Scientist: The target is a DUF4399 domain-containing protein from Verrucomicrobiota: MKRTLLAATALLCSVALAPAQDDKPEPPDPLNTPSPKGARAYIIGLRDGRTVKSPVTIRFGLKKMGVCPAGLFLPDTGHHHLLINMDASELDPKAPIPTIENKCLHYGKGQTEVTLDLPKGTHTLQLAFANFAHMLHKPAVISKKITITVE

The starting design is a 93-residue minibinder: LSIKDLDGKKIKQKFKATDADGNILYGKPILRKDKNGNYVLVSKVAKKEKDLDKHYLKKIKLRLTEKQAEIILDALEEDGDVSIEPASDEFDQ

Folding the sequences together gives this model.
Amino acid sequence: MKRTLLAATALLCSVALAPAQDDKPEPPDPLNTPSPKGARAYIIGLRDGRTVKSPVTIRFGLKKMGVCPAGLFLPDTGHHHLLINMDASELDPKAPIPTIENKCLHYGKGQTEVTLDLPKGTHTLQLAFANFAHMLHKPAVISKKITITVE
Amino acid sequence: LSIKDLDGKKIKQKFKATDADGNILYGKPILRKDKNGNYVLVSKVAKKEKDLDKHYLKKIKLRLTEKQAEIILDALEEDGDVSIEPASDEFDQ
């Protein structure tokens, strides 16, 4: 086993990464974008039942997927939407996730956290991960819903 | 913007993404019509923004229905700086 053989092997590997190859996968259907098995979203560090003060910092956790701004096609990527006092079961899986002031917030620049002014009282929080066209993946990549109290 | 604005033009944008392993990737989606009137999305991917034109890792080319192209146009406009340029590439004609 000689250095010359290893160098030739490394060069061939570099050529195999040449950008001249077009990828021709089946075009992603905005309504039928797959998610990997076990992909999920979760809220980091804010437990169900917590009492907090406003402003509230909500950090977006994600397993088995990457974060990508809307409009870019990368496999196993998307961006977060935050549901406030809304349940993910209310979403129409055949439509883009709506943007609704104070209720359904959109983080299409690839944000992974937000600091919000929430009014005093009880709120539910849930994450819904969206594909390049603002639609749910299949299966949906959503978090458990948590309840917090803002004092 | 309207999908009808693509008649003889292309819409392009630059993006920054993070893959599932935490690697930063840059993308350059371009939405246009081909010479047969089909809507086509081309997206280049690279590890550095400067590499998108010549040293990209991968290029994705997808043919779209008009409805699919409209959904993607809305997504491209919502979160990015979108450019409209004449289709000057032979492939785009």

Where do they meet?

Colleague: Mainly along the target's M65 to L74, a short strand and loop, and around its F132 to H134. The binder brings several strands and a helix. Every structure and every change in binding here is a computational estimate, not a measurement.

Scientist: True or false: F15→Y/A20→L strengthens predicted binding.

Colleague: False; it gets weaker. In the parent sequence, F15 lies against the target's P69 to L72, and loop residue A20 against its M65. With an added hydroxyl and a bulkier loop residue, no reliable pose emerges, and neither edit can be singled out.

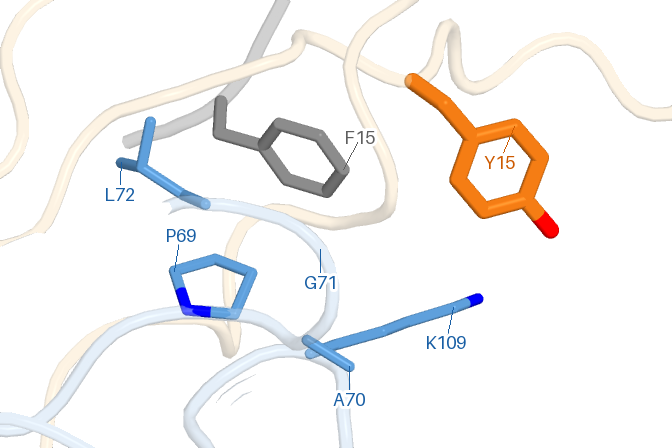
F15→Y on the parent's pose near target P69 to L72 and K109, with the old side chain gray, the new orange and target residues blue. In every panel, a dashed line is a polar contact in that particular model; the discussion ignores those that don't recur across predictions.

Scientist: Does K28→R sacrifice predicted binding strength?

Colleague: Yes. Binder K28, on the second strand, only grazes target L72, and arginine keeps its charge. The pose becomes uncertain, which so faint a contact doesn't explain.

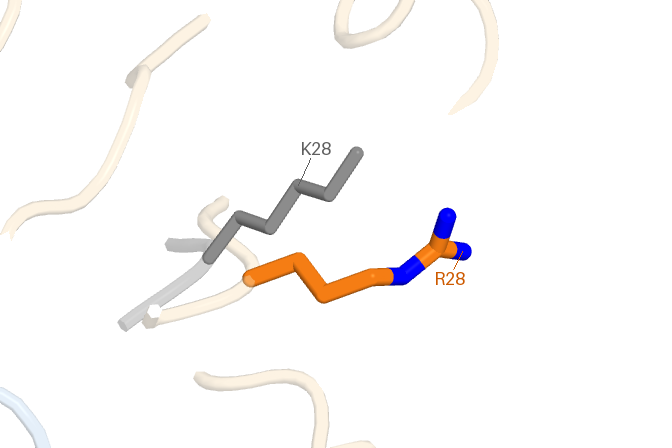
K28→R on the parent's pose, with no target residue close enough to draw.

Scientist: Is L41→V predicted to make this a better binder?

Colleague: No, a worse one, without a dependable pose. Binder L41, on the third strand, has no lasting target contact, so shortening it may disturb the binder's own packing.

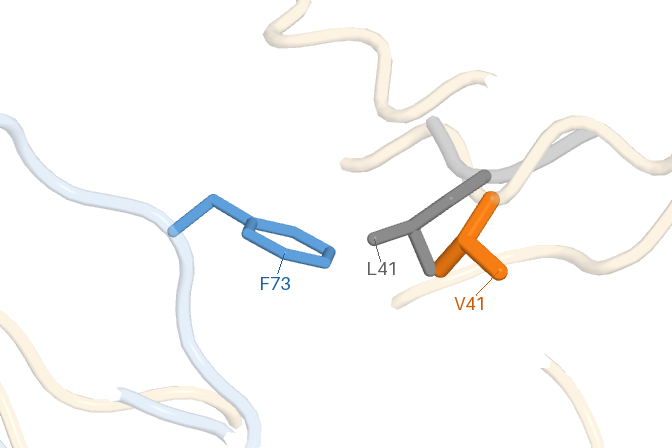
L41→V on the parent's pose, near target F73.

Scientist: If we swap in L41→I, is the binder expected to hold on differently?

Colleague: Yes, it loses hold, again with no clear pose. Isoleucine matches leucine's size but, like valine, branches near the backbone, so shape may matter more than volume here.

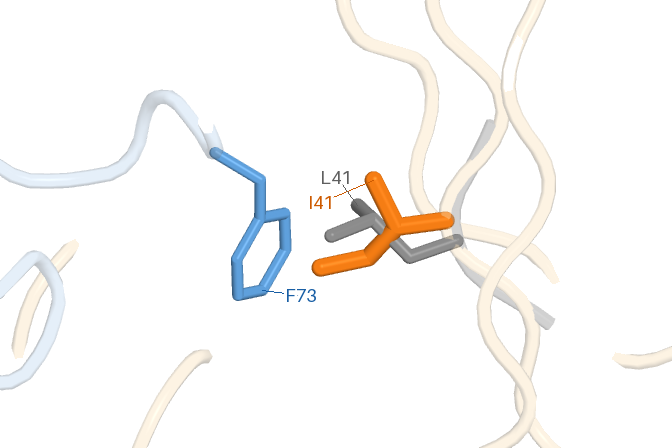
L41→I on the parent's pose, near target F73.

Scientist: Is F15→P/A20→R favourable or unfavourable for predicted binding?

Colleague: Unfavourable, and the placement is unresolved. Proline removes an aromatic ring and a backbone hydrogen-bond donor from the binder's first strand, while arginine brings a long, charged chain where alanine met target M65. Either could be costly.

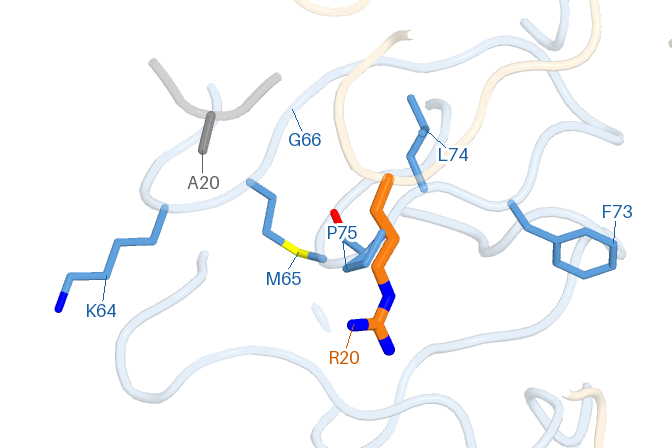
A20→R on the parent's pose, near target K64 to G66 and F73 to P75.

Scientist: True or false: T18→F/D79→I strengthens modelled binding.

Colleague: False; it weakens, with no trustworthy pose. Binder T18 makes a backbone hydrogen bond with target V67, and loop residue D79 brushes the target's A70, H106, G108 and K109. Losing an acid near that lysine might hurt, but so might the bulky ring at 18.

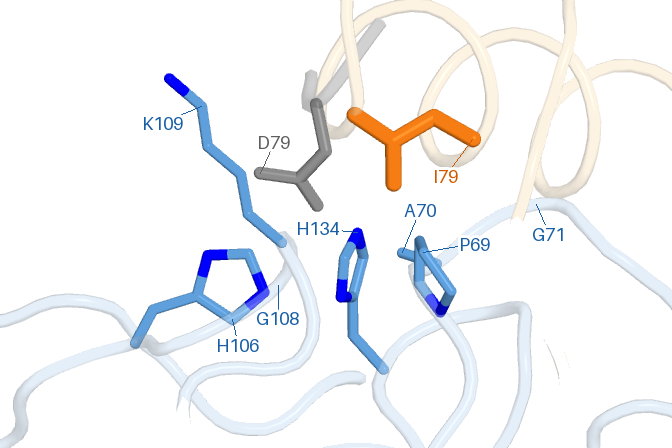
D79→I on the parent's pose, near target P69 to G71, H106, G108, K109 and H134.

Scientist: Does L57→F/L62→F give up predicted strength?

Colleague: Yes. Both sit on the binder's fourth strand, where L57 has no stable target contact and L62 rests against target P27, P28 and F73. The larger rings may crowd the fold or the interface, but the pose is too doubtful to tell.

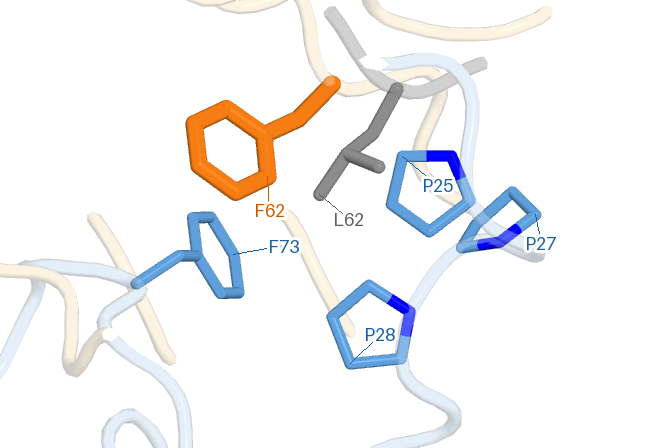
L62→F on the parent's pose, near target P25, P27, P28 and F73.

Scientist: Does K59→V/I72→L make a better binder in the predictions?

Colleague: No, a worse one, with no settled placement. Binder K59 skims target Q21 and D22, and I72, on the helix, meets target F132. One edit removes a charge and the other reshapes a hydrophobic contact, and their effects can't be separated.

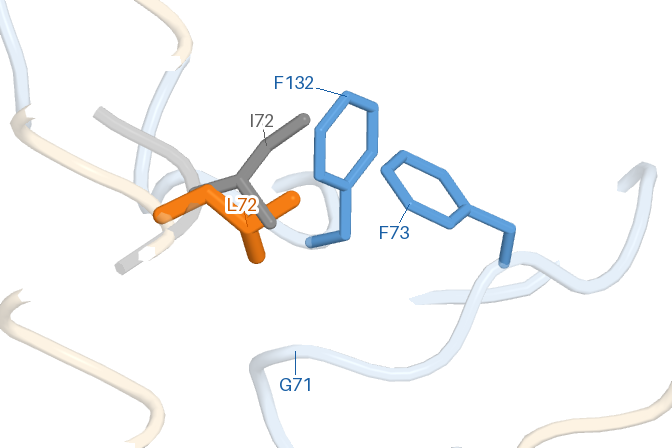
I72→L on the parent's pose, near target G71, F73 and F132.

Scientist: With F15→V swapped in, does the predicted grip change?

Colleague: Yes, it loosens, and the pose is unreliable. Valine probably covers less of the target's P69 to L72 than the ring does. Since even mild edits unsettle this parent sequence, its pose may also simply be fragile.

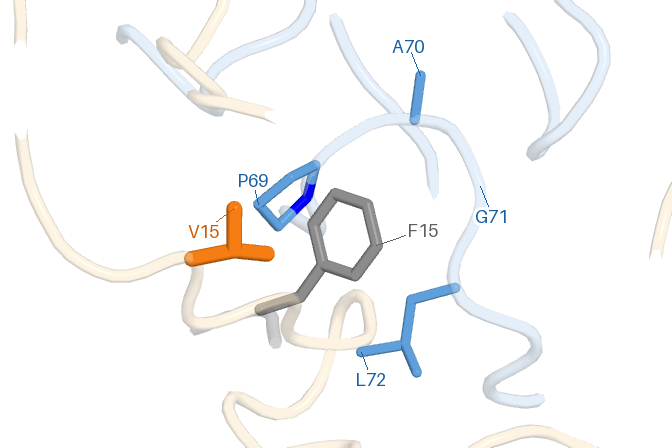
F15→V on the parent's pose, near target P69 to L72.

Scientist: State whether P29→S/L64→F is predicted to be favourable or unfavourable.

Colleague: Favourable, by a large margin, and it becomes the parent sequence. Binder P29, on the second strand, leans on target L72; serine, which unlike proline can donate hydrogen bonds, instead bonds to the backbone of target G71. Binder L64, on the fourth strand, has no consistent contact, whereas phenylalanine reaches the target's hydrophobic P30, L31 and F132.

The pose also shifts. Binder S43 now touches target F73 and hydrogen-bonds to its backbone, and binder I60 reaches target P75. The binder's L62 and I71 leave target P28 and A133, respectively. A polar anchor and a filled hydrophobic patch could both help, so the credit belongs to the pair.

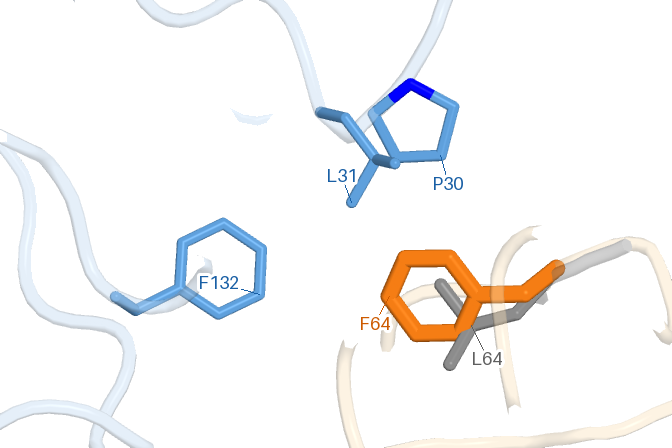
L64→F near target P30, L31 and F132, with the old binder laid onto the new pose.

Scientist: True or false: F15→K strengthens predicted binding.

Colleague: False; it is essentially unchanged, and the parent sequence stays. The pose moves, and lysine keeps target P69 but loses G71 and L72. With the interface anchored elsewhere, the ring appears less essential.

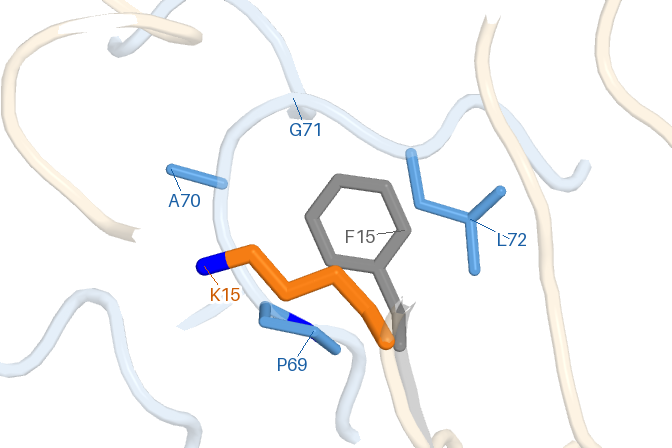
F15→K beside target P69 to L72.

Scientist: Does I60→Y sacrifice computed strength?

Colleague: No, strength improves, and the edit carries forward. On the binder's fourth strand, isoleucine touches target F73 and P75, and tyrosine keeps both while adding L74. Its broad ring probably covers this hydrophobic stretch more fully.

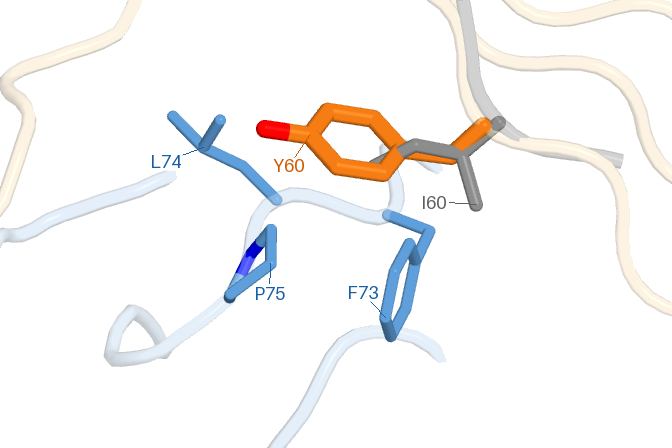
I60→Y beside target F73, L74 and P75.

Scientist: Is F15→Y/I72→V expected to make a better binder?

Colleague: Yes, and both edits join the parent sequence. Tyrosine keeps phenylalanine's contacts with target P69, G71 and L72, and valine keeps target F132 but releases L31. Binder E78 regains a hydrogen bond to target H134 that the starting design has, while binder Q68 loses one to target D29 and binder I71 leaves target L31.

The helix may sit more comfortably, but the contacts don't show which edit helps. F15→Y also appears in the weaker variant with A20→L, so its setting seems to matter.

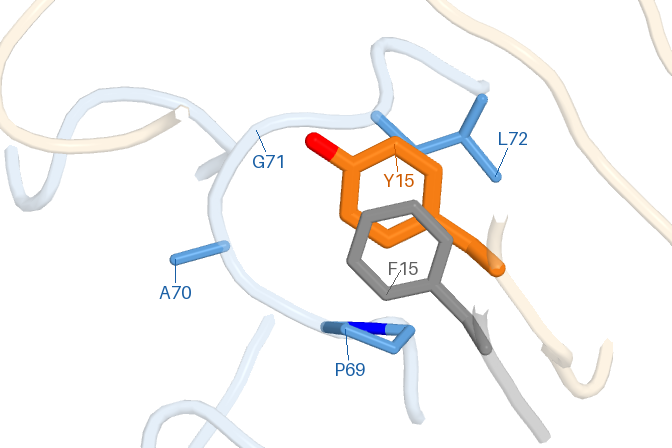
F15→Y beside target P69 to L72.

Scientist: If we swap in I71→V, does the modelled hold differ?

Colleague: Not really, so isoleucine stays. This binder helix position keeps target P96 and trades A133 for L31, apparently an even exchange of nonpolar contacts.

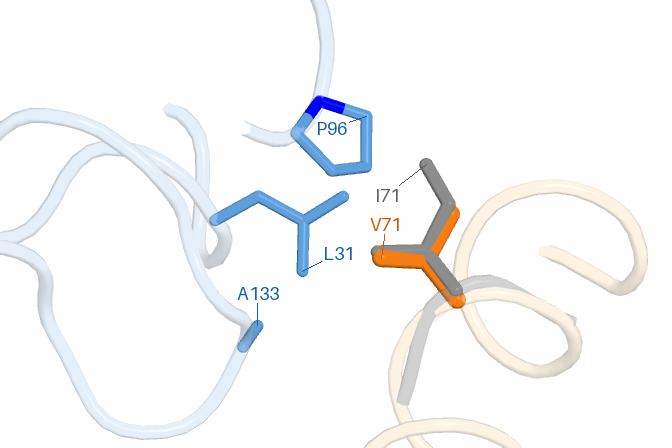
I71→V near target L31, P96 and A133.

Scientist: Is Y60→F/F64→W favourable or unfavourable for predicted binding?

Colleague: Unfavourable, so neither is kept. Binder F60 still touches target F73 to P75, and W64 keeps target L31 and F132 but loses P30. Binder I71 picks up target L31. The larger tryptophan may fit poorly, or the missing hydroxyl may matter; the pair can't tell us which.

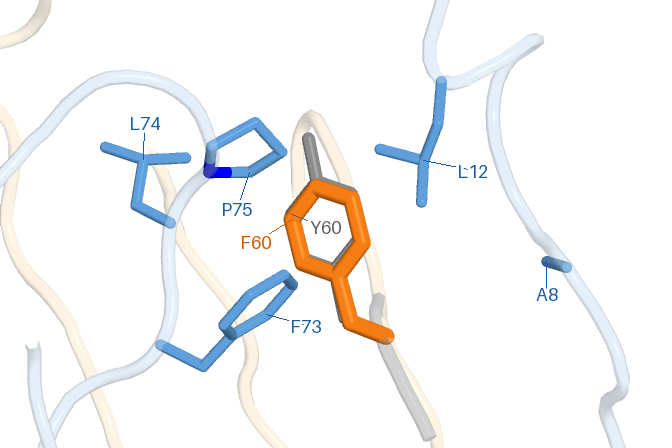
Y60→F near target A8, L12 and F73 to P75, with the old binder laid onto the new pose.

Scientist: Which design is best overall?

Colleague: The one carrying F15→Y/P29→S/I60→Y/L64→F/I72→V, with a confidently modelled interface and far better predicted binding than the start: LSIKDLDGKKIKQKYKATDADGNILYGKSILRKDKNGNYVLVSKVAKKEKDLDKHYLKKYKLRFTEKQAEIVLDALEEDGDVSIEPASDEFDQ

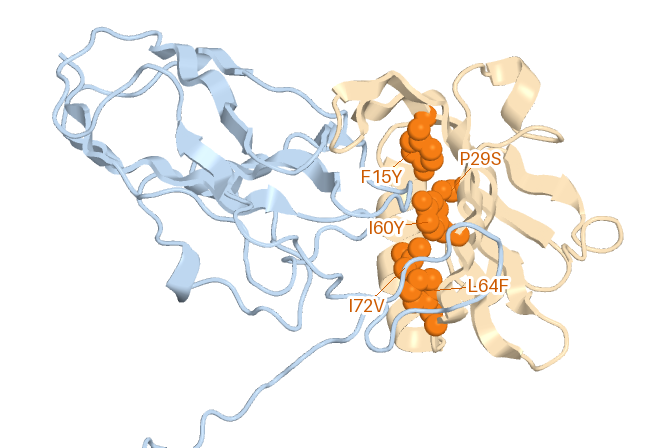
The final complex, with the target pale blue, the binder pale orange and side chains that differ from the start as orange spheres.

Scientist: What does this target want from a binder?

Colleague: The predictions favour hydrophobic cover on two patches: tyrosine at binder position 60 over target F73 to P75, and phenylalanine at 64 against target P30, L31 and F132. Nonpolar binder residues L41, L62 and V72 also meet F132.

They favour hydrogen bonds to the target's backbone, from binder T18 to V67, S29 to G71 and S43 to F73, plus binder E78 bonding to target H106 and H134. Once those anchors are present, position 15 seems tolerant, and 71 accepts isoleucine or valine.

They argue against pairing tryptophan at 64 with phenylalanine at 60. Valine or isoleucine at 41, valine at 15 and arginine at 28 also look best avoided, though that evidence comes only from the easily unsettled starting design.